# An antibody Fv against a Sphingomonadaceae response regulator domain

The binder covered a surface of helices, loops and a short stretch of strand, where acidic and polar side chains lay beside a hydrophobic patch. The target was a response regulatory domain-containing protein from Sphingomonadaceae. All structures and binding outcomes described here were computed, and none was measured.

Target sequence: MSDALENKHVLIVEDEYFIASDLKKSLAAKGAHIVGPVGDLVGGLRLADSERVDAAILDVNLGGSNSYPLADRLAEREVPHIFVTGYDGWSMPEQYQHTPRISKPFCVTQVIKMIEDLFETGSP

Starting Fv: VH: QVQLQQSGAELMKPGASVKISCKATGYNFNRYAIEWVKQRPGHGLEWIGEIIIVFGIAHYNEKFKGKATFTADKSSNTAYMQLSSLTSEDSAVYYCARRRIWSRKGFDYWGQGTSVTVSS VL: DIKMTQSPSSMYASLGERVTITCKASQDINDYLNWFQQKPGKSPKTLIYRADNLADGVPSRFSGSGSGQDYSLTISSLEYEDMGIYYCLQYYSASSTFGSGTKLEIK

Structure prediction before any mutation:
């Protein structure tokens, strides 16, 4: 496997503890620096503003809120992000339907591969 | 600098298929979608669809589902559109354009166009 | 699909005149709007992105405005080289749509 994630800063915003922990462990094993994880929108926005973020993994549903304001913030900085969601993509507002997403339940290796693809050597 | 170079003009028979290429240079191909646009003589611009390069995810205008198919070769920085079952209605100039993913910027650069003529 | 109603379909204007072209979206598109210029025999050229941001290399006489469903392109002082067809595009939804175009001719 490539070293694509070496020294990359990946933000995880996910309110389900075991999912967040599994993503963190798996990405860190690939050399990524993990920002978070955090389980709420306010924490995610704070981290996005204060930390270097090279890519993000965003759960759509964060309990009493959603991650769309954070996705907007990341898009203003042109920071790559993917959604993970328990819902059909048809329930997402039209402006977020361009953003790549993975349905829960998912294989962590699928998410890792998607994040690696963003940083593959040989891209300009 | 940034360039989208399309393949040359095509003269096709009805019922055939054609594959148009769009070669990208001067930028990070994986951070963009390639947009495909149709323009018939005397008509405006019509969006066919897009392909998100990094993941190979395509979105199609419903009108063109079954007509157009998008692919990309990341190693050659080239996107392709295949048009199947050609009719005279497919005679047009076809453009590729790029759109930055994870951005509020729209289409920013266009290819030079590829003329497809379907003769009877 | 989000419909883009562009007007006028064609117009004549004099050199130095202020020209305004409009697009109305069938729903709020949150400023996800491009304006393009197409000269005869040429590919489209991007003028405006995000409703009111001037693309690189575009003369400052071009400006975009509007929000929600209603958007405008203005040429503050028309020049001969501005003749052509102008299109708007919404890229808010995954299924982008163009306006029908405005042909601008100089008297």
């Amino acid at each position: 496997m490539s070293d694509a994630l070496e020294n990359k800063h990946v933000l995880i915003v996910e309110d389900e503890y075991f999912i967040a922990s599994d993503l963190k462990k798996s990405l860190a094993a690939k050399g990524a620096h993990i920002v978070g994880p955090v389980g709420d929108l306010v924490g995610g926005l704070r981290l996005a503003d204060s930390e270097r973020v090279d890519a993000a993994i965003l759960d759509v549903n964060l309990g009493g809120s959603n991650s769309y304001p954070l996705a907007d913030r990341l898009a203003e900085r042109e920071v790559p992000h993917i959604f993970v969601t328990g819902y059909d993509g048809w329930s997402m507002p039209e402006q977020y339907q361009h953003t790549p997403r993975i349905s829960k339940p998912f294989c962590v290796t699928q998410v890792i591969k998607m994040i690696e693809d963003l940083f593959e050597t040989g891209s300009p | 600098q940034v360039q989208l170079q399309q393949s040359g003009a095509e003269l096709m028979k009805p019922g055939a298929s054609v594959k148009i290429s769009c070669k990208a240079t001067g930028y990070n191909f994986n951070r963009y979608a390639i947009e495909w646009v149709k323009q018939r003589p005397g008509h405006g611009l019509e969006w066919i669809g897009e392909i998100i390069i990094v993941f190979g995810i395509a979105h199609y205008n419903e009108k063109f589902k079954g007509k157009a198919t998008f692919t990309a070769d990341k190693s050659s920085n080239t996107a392709y559109m295949q048009l199947s079952s050609l009719t005279s209605e497919d005679s047009a100039v076809y453009y590729c354009a790029r759109r930055r993913i994870w951005s509020r910027k729209g289409f920013d650069y266009w290819g030079q166009g590829t003329s497809v003529t379907v003769s009877s | 699909d989000i419909k883009m109603t562009q007007s006028p379909s064609s117009m004549y204007a004099s050199l130095g005149e202020r020209v305004t072209i409009t697009c109305k979206a069938s729903q709020d598109i949150n400023d996800y709007l491009n304006w393009f210029q197409q000269k005869p025999g040429k590919s489209p050229k991007t003028l405006i992105y995000r409703a009111d941001n001037l693309a690189d290399g575009v003369p400052s006489r071009f400006s975009g405005s509007g929000s929600g469903q209603d958007y405008s392109l203005t040429i503050s002082s028309l020049e001969y080289e501005d003749m052509g067809i102008y299109y708007c595009l919404q890229y808010y939804s995954a299924s982008s749509t163009f306006g029908s175009g405005t042909k601008l001719e100089i008297k």

Residues are numbered sequentially along each chain, not by an antibody numbering scheme. At the start, heavy-chain F55 and W102 lay on the patch around target P100 and L118. Heavy-chain R100, S103 and K105 surrounded target E78, and the light chain met target E94, Q95 and H98. Each design was made from the baseline, meaning the best design up to that point, and compared with it.

## The acidic edge and the loop at target H98

Heavy-chain S103A was computed to be unfavorable. This CDR-H3 serine had hydrogen-bonded to target E78, whereas alanine, lacking the hydroxyl, only rested against it. Heavy-chain V54 and F55 also lost packing on target D117 and L118, respectively, although other residues made new contacts there. With changes so scattered, the missing hydrogen bond was not necessarily the cause. The serine stayed.

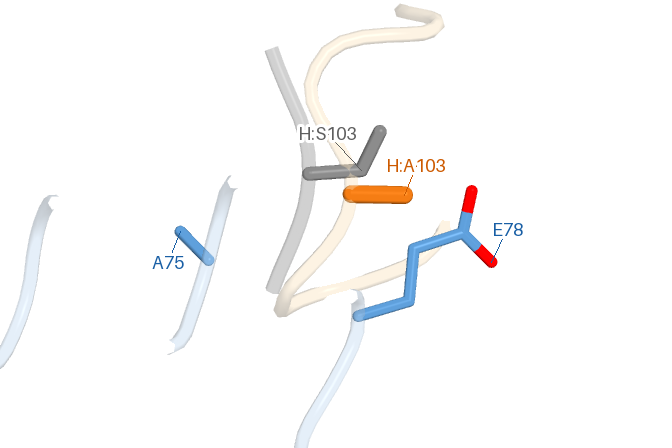
Heavy-chain S103A beside target A75 and E78, with the old side chain in gray, the new one in orange and target residues in blue. Dashes in these pictures mark polar contacts in a single prediction; a bond that most other predictions lack is treated as absent in the text.

Light-chain A94P gave a predicted gain and became the baseline. The alanine's backbone hydrogen bond to target H98 gave way to proline packing against target Q97 and H98, while light-chain Y91 and Y92 formed backbone hydrogen bonds to that histidine. The ring probably offered a useful nonpolar surface and may have steadied CDR-L3.

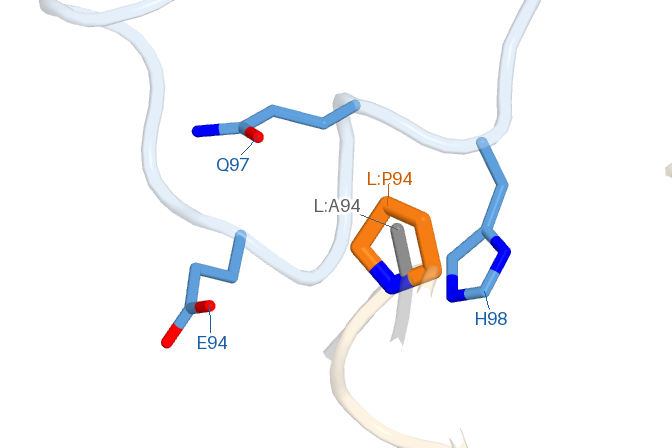
Light-chain A94P with target E94, Q97 and H98.

Heavy-chain R104Y left predicted binding about the same and was not kept. In CDR-H3, an arginine salt bridge to target E76 was exchanged for tyrosine packing on target A75 and E76. Covering this helix surface with a ring appeared to be worth about as much as pairing with its charge.

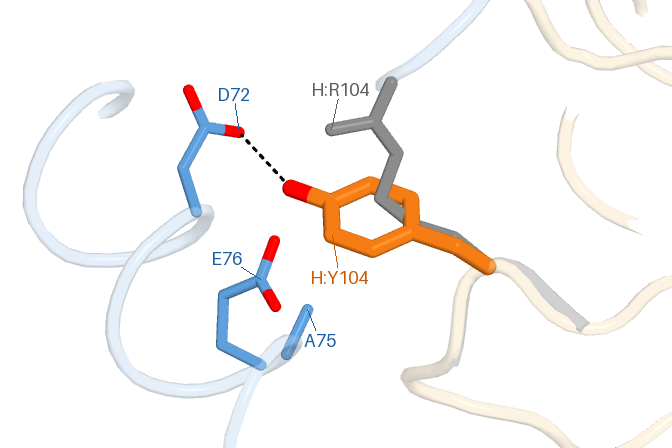
Heavy-chain R104Y with target D72, A75 and E76.

Heavy-chain I52Q came out ahead in the prediction and was carried forward. The CDR-H2 isoleucine had only grazed target H98, but the glutamine amide hydrogen-bonded to its backbone. Heavy-chain R99 also gained a hydrogen bond and packing with that histidine, and heavy-chain I57 settled on target P100. A polar group that could satisfy the loop backbone seemed more useful here than a loosely placed hydrophobic one.

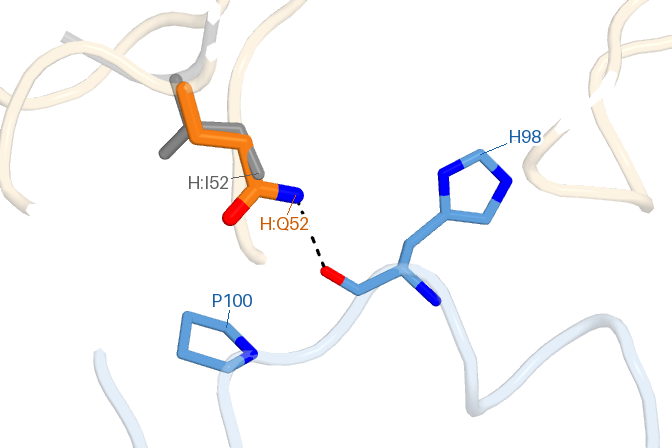
Heavy-chain I52Q with target H98 and P100.

## The hydrophobic patch and its borders

Heavy-chain R31G+R99L with light-chain Y32F produced a large predicted loss. Heavy-chain R31, in CDR-H1, had lain against target P80 and hydrogen-bonded to the backbone of target L118, while heavy-chain R99 had held target H98. Neither replacement kept a steady contact, whereas light-chain F32 still packed on target Q95. Losing the arginines' reach and hydrogen-bond donors was the likeliest explanation, though no mutation was isolated. The baseline stood.

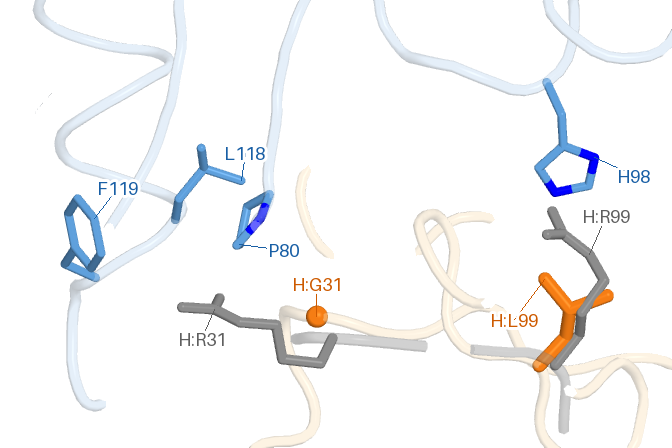
Heavy-chain R31G+R99L with target P80, H98, L118 and F119.

Heavy-chain R100E with light-chain Y32W+S93V was a poorer predicted binder and was set aside. Heavy-chain position 100 lost its salt bridge and packing with target E78, which would be expected to repel a glutamate. The bulkier light-chain W32 lost hold of target Q95. Light-chain V93 packed on target E94 and Q95 but lacked the serine's backbone hydrogen bond to target H98. Any of these changes could have contributed.

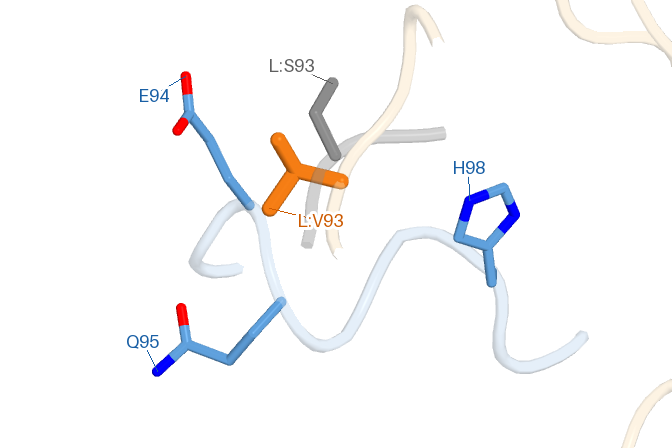
Light-chain S93V with target E94, Q95 and H98.

Heavy-chain F55L fell behind in the prediction. The CDR-H2 phenylalanine had spanned target I82, P100, M114 and L118. Leucine kept target P100 and M114 and picked up I102, but no longer reached I82 or L118. The patch seemed to need the breadth of the aromatic ring as well as its hydrophobicity, and phenylalanine was retained.

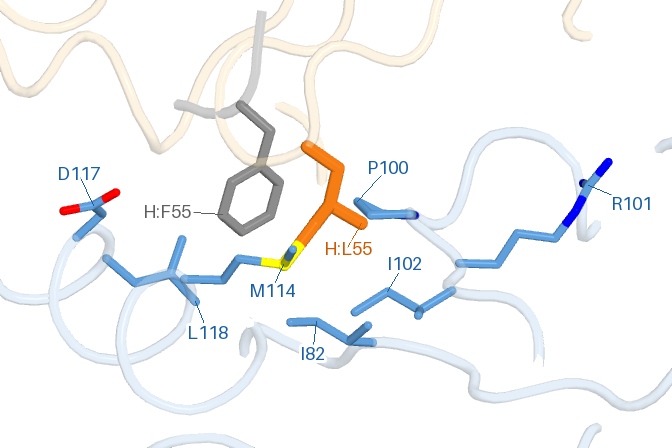
Heavy-chain F55L with target I82, P100, I102, M114 and L118.

Heavy-chain N30D+F55M+S103N was computed to be strongly unfavorable and was dropped. In CDR-H1, the asparagine's hydrogen bond to the backbone of target E120 was replaced by an aspartate close to the like-charged target D117. Methionine, like leucine before it, missed target I82 and L118. Heavy-chain N103 touched target E78 without hydrogen-bonding to it. Repulsion and poorer coverage of the patch may have added up, but their shares could not be separated.

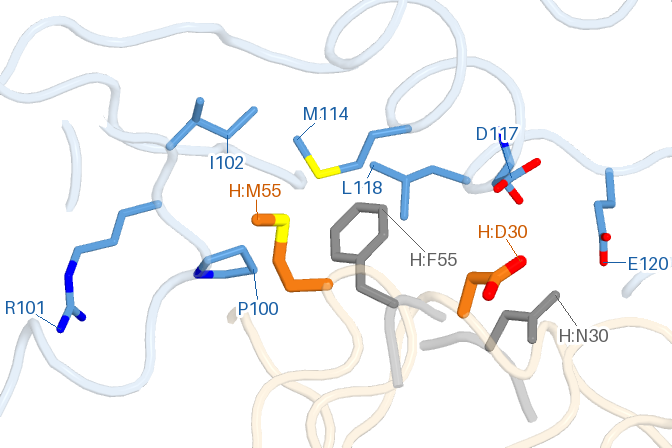
Heavy-chain N30D+F55M with target P100, I102, M114, D117, L118 and E120.

## CDR-H3 and the light-chain rim

Heavy-chain S103G made no clear difference in the prediction, so the baseline was unchanged. Glycine gave up the hydrogen bond to target E78 and only brushed target A75 and E78. The salt bridges from heavy-chain K105 to target E78 and light-chain R50 to target E76 also disappeared. In exchange, heavy-chain I101, W102 and R104 gained packing on target P100, V79 and E76, respectively. The hydroxyl was therefore dispensable, perhaps because glycine let the loop settle in a way alanine could not.

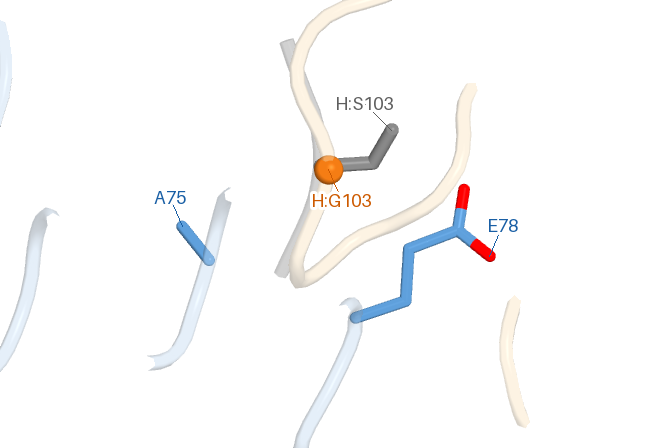
Heavy-chain S103G with target A75 and E78.

Heavy-chain I101V with light-chain Y32F+P94H came out far behind in the prediction and was discarded. Heavy-chain V101 lost the isoleucine's faint contact with target P100, and light-chain F32 made no steady contact with target Q95. At light-chain position 94, proline had touched target E94, Q97 and H98, but histidine kept only H98. Backbone hydrogen bonds from light-chain Y91 to target H98 and light-chain Y92 to target Q95 also vanished. This suggested a disturbed CDR-L3, without proving that the proline's removal was responsible.

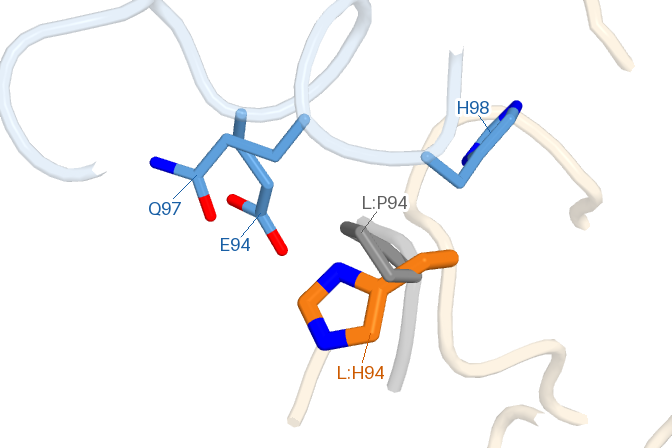
Light-chain P94H with target E94, Q97 and H98.

Light-chain Y91H resulted in a predicted loss, and the tyrosine stayed. The position kept its backbone hydrogen bond to target H98, so its own contacts did not explain the outcome. Neighboring light-chain Y92 lost its backbone bond to target Q95, hinting that the larger ring had helped to support CDR-L3.

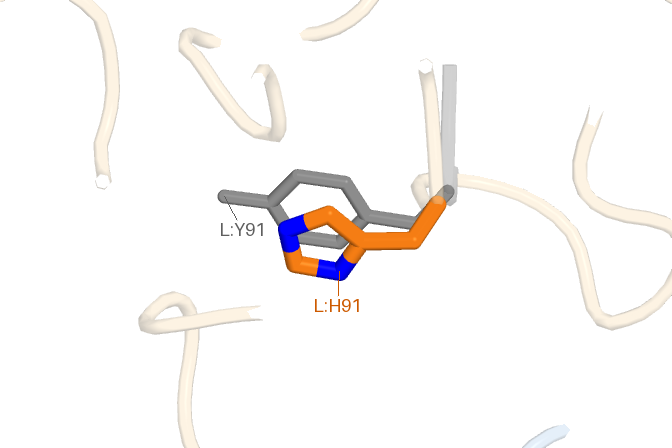
Light-chain Y91H, with no target residue close enough to be drawn.

Light-chain N30Y was a poorer predicted binder and was not adopted. The CDR-L1 asparagine had hydrogen-bonded to target Q95, which the tyrosine scarcely reached, and light-chain P94 lost its packing on target H98. A short amide apparently suited this polar rim better than a bulky ring.

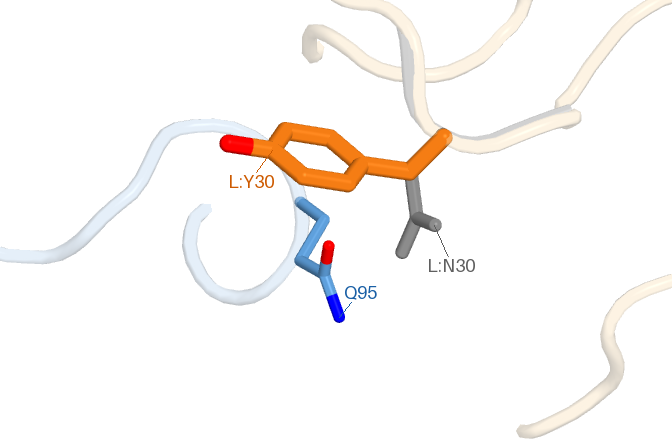
Light-chain N30Y with target Q95.

Heavy-chain S103D caused a large predicted loss, leaving the baseline in place. Where serine had hydrogen-bonded to target E78, aspartate pressed a negative charge against it. Heavy-chain R31, F55 and I57 also lost packing on target P80, L118 and P100, respectively. Since alanine had cost less and glycine essentially nothing, repulsion was the likely extra penalty.

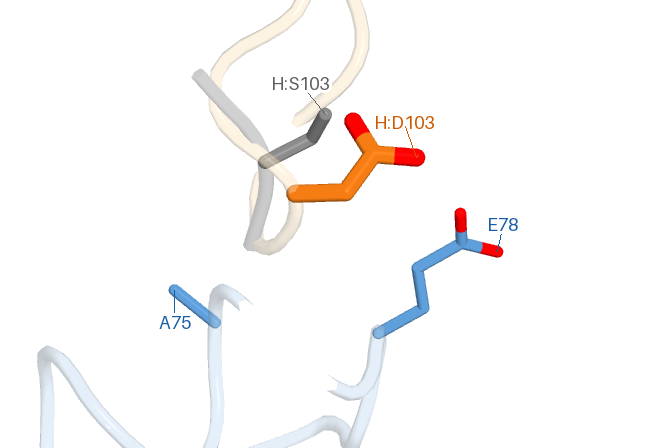
Heavy-chain S103D with target A75 and E78.

## The third CDR of each chain

Heavy-chain W102T with light-chain Y92G+S93T was a far poorer predicted binder and was not kept. The complex could not be modelled with confidence, so no new contacts could be assigned. The tryptophan had covered target P80, H81, P100 and L118 and hydrogen-bonded to the backbone of H81. Light-chain Y92 and S93 had gripped the stretch from target E94 to H98. Removing a large aromatic group from each chain plausibly undermined both sides of the interface, though the individual effects were unknown.

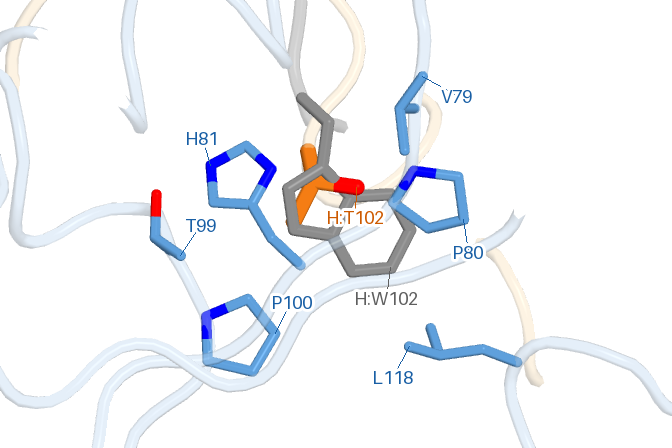
Heavy-chain W102T with target V79, P80, H81, P100 and L118.

Heavy-chain R100L+S103G+R104Y was computed to be favorable and became the baseline. Leucine packed on target E78 without the arginine's salt bridge, and glycine dropped the hydrogen bond to it. Tyrosine lay on target A75 and E76, where heavy-chain R104 had made no steady contact in the preceding baseline. Heavy-chain I101 and W102 gained packing on target P100 and V79, while heavy-chain K105 lost its salt bridge to target E78. Closer packing seemed to outweigh the lost charge pairs. S103G and R104Y had each been neutral alone, but R100L was never tested singly, so the credit belonged to the combination.

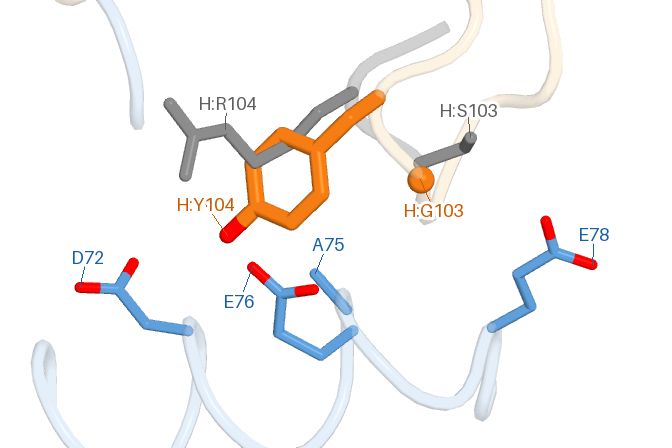
Heavy-chain S103G+R104Y with target D72, A75, E76 and E78.

Heavy-chain A33S with light-chain S93G+P94L came out level in the prediction and was not carried forward. Neither residue at heavy-chain position 33 touched the target steadily. Light-chain G93 lost the serine's packing on target E94 and backbone bond to target H98, while light-chain L94 packed on target Q97 as proline had. Heavy-chain R99 and light-chain Y91 lost hydrogen bonds to target H98, but heavy-chain E50 gained one, and heavy-chain K105 paired with target E78 again. These exchanges may have roughly cancelled.

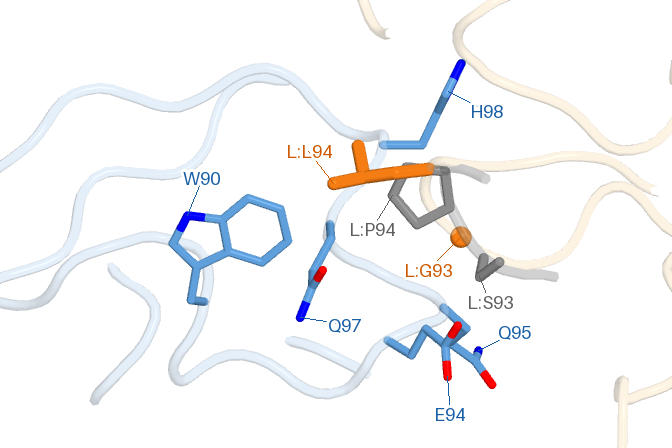
Light-chain S93G+P94L with target E94, Q95, Q97 and H98.

## What this surface wants from a binder

The best design overall combined heavy-chain I52Q+R100L+S103G+R104Y with light-chain A94P. It was a far better predicted binder than the starting Fv, and its interface was modelled with confidence.

Final Fv: VH: QVQLQQSGAELMKPGASVKISCKATGYNFNRYAIEWVKQRPGHGLEWIGEIQIVFGIAHYNEKFKGKATFTADKSSNTAYMQLSSLTSEDSAVYYCARRLIWGYKGFDYWGQGTSVTVSS VL: DIKMTQSPSSMYASLGERVTITCKASQDINDYLNWFQQKPGKSPKTLIYRADNLADGVPSRFSGSGSGQDYSLTISSLEYEDMGIYYCLQYYSPSSTFGSGTKLEIK

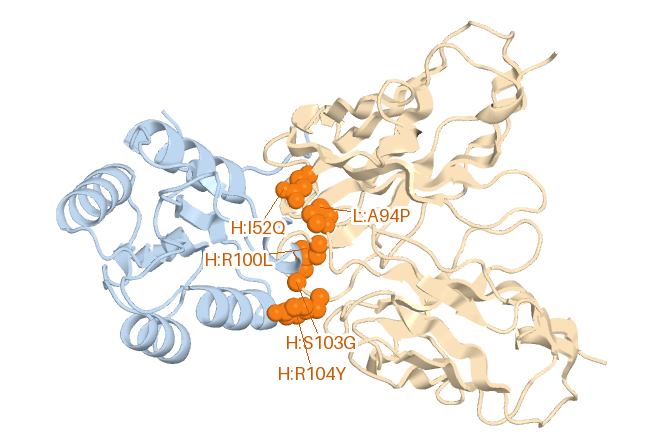
The final complex, with the target in pale blue, the binder in pale orange and the side chains that differ from the start as orange spheres.

The predictions favored broad aromatic side chains on the patch formed by target P80, I82, P100, M114 and L118. Heavy-chain F55 had direct support, while the evidence for heavy-chain W102, and for R31 at the border, came from combined mutations.

Along the stretch from target E94 to H98, they favored hydrogen bonds from heavy-chain Q52 and R99, light-chain N30 and the CDR-L3 backbone. Light-chain position 91 did better with tyrosine than histidine. Light-chain position 94 suited a nonpolar residue against target Q97, with proline favored and leucine tolerated in one combination.

At target A75, E76 and E78, salt bridges from CDR-H3 were not required, and the predictions favored leucine, glycine and tyrosine together at heavy-chain positions 100, 103 and 104. They argued against acidic residues facing target E78 and probably D117, against non-aromatic replacements for heavy-chain F55, and against a bulky ring in place of the light-chain amide that met target Q95.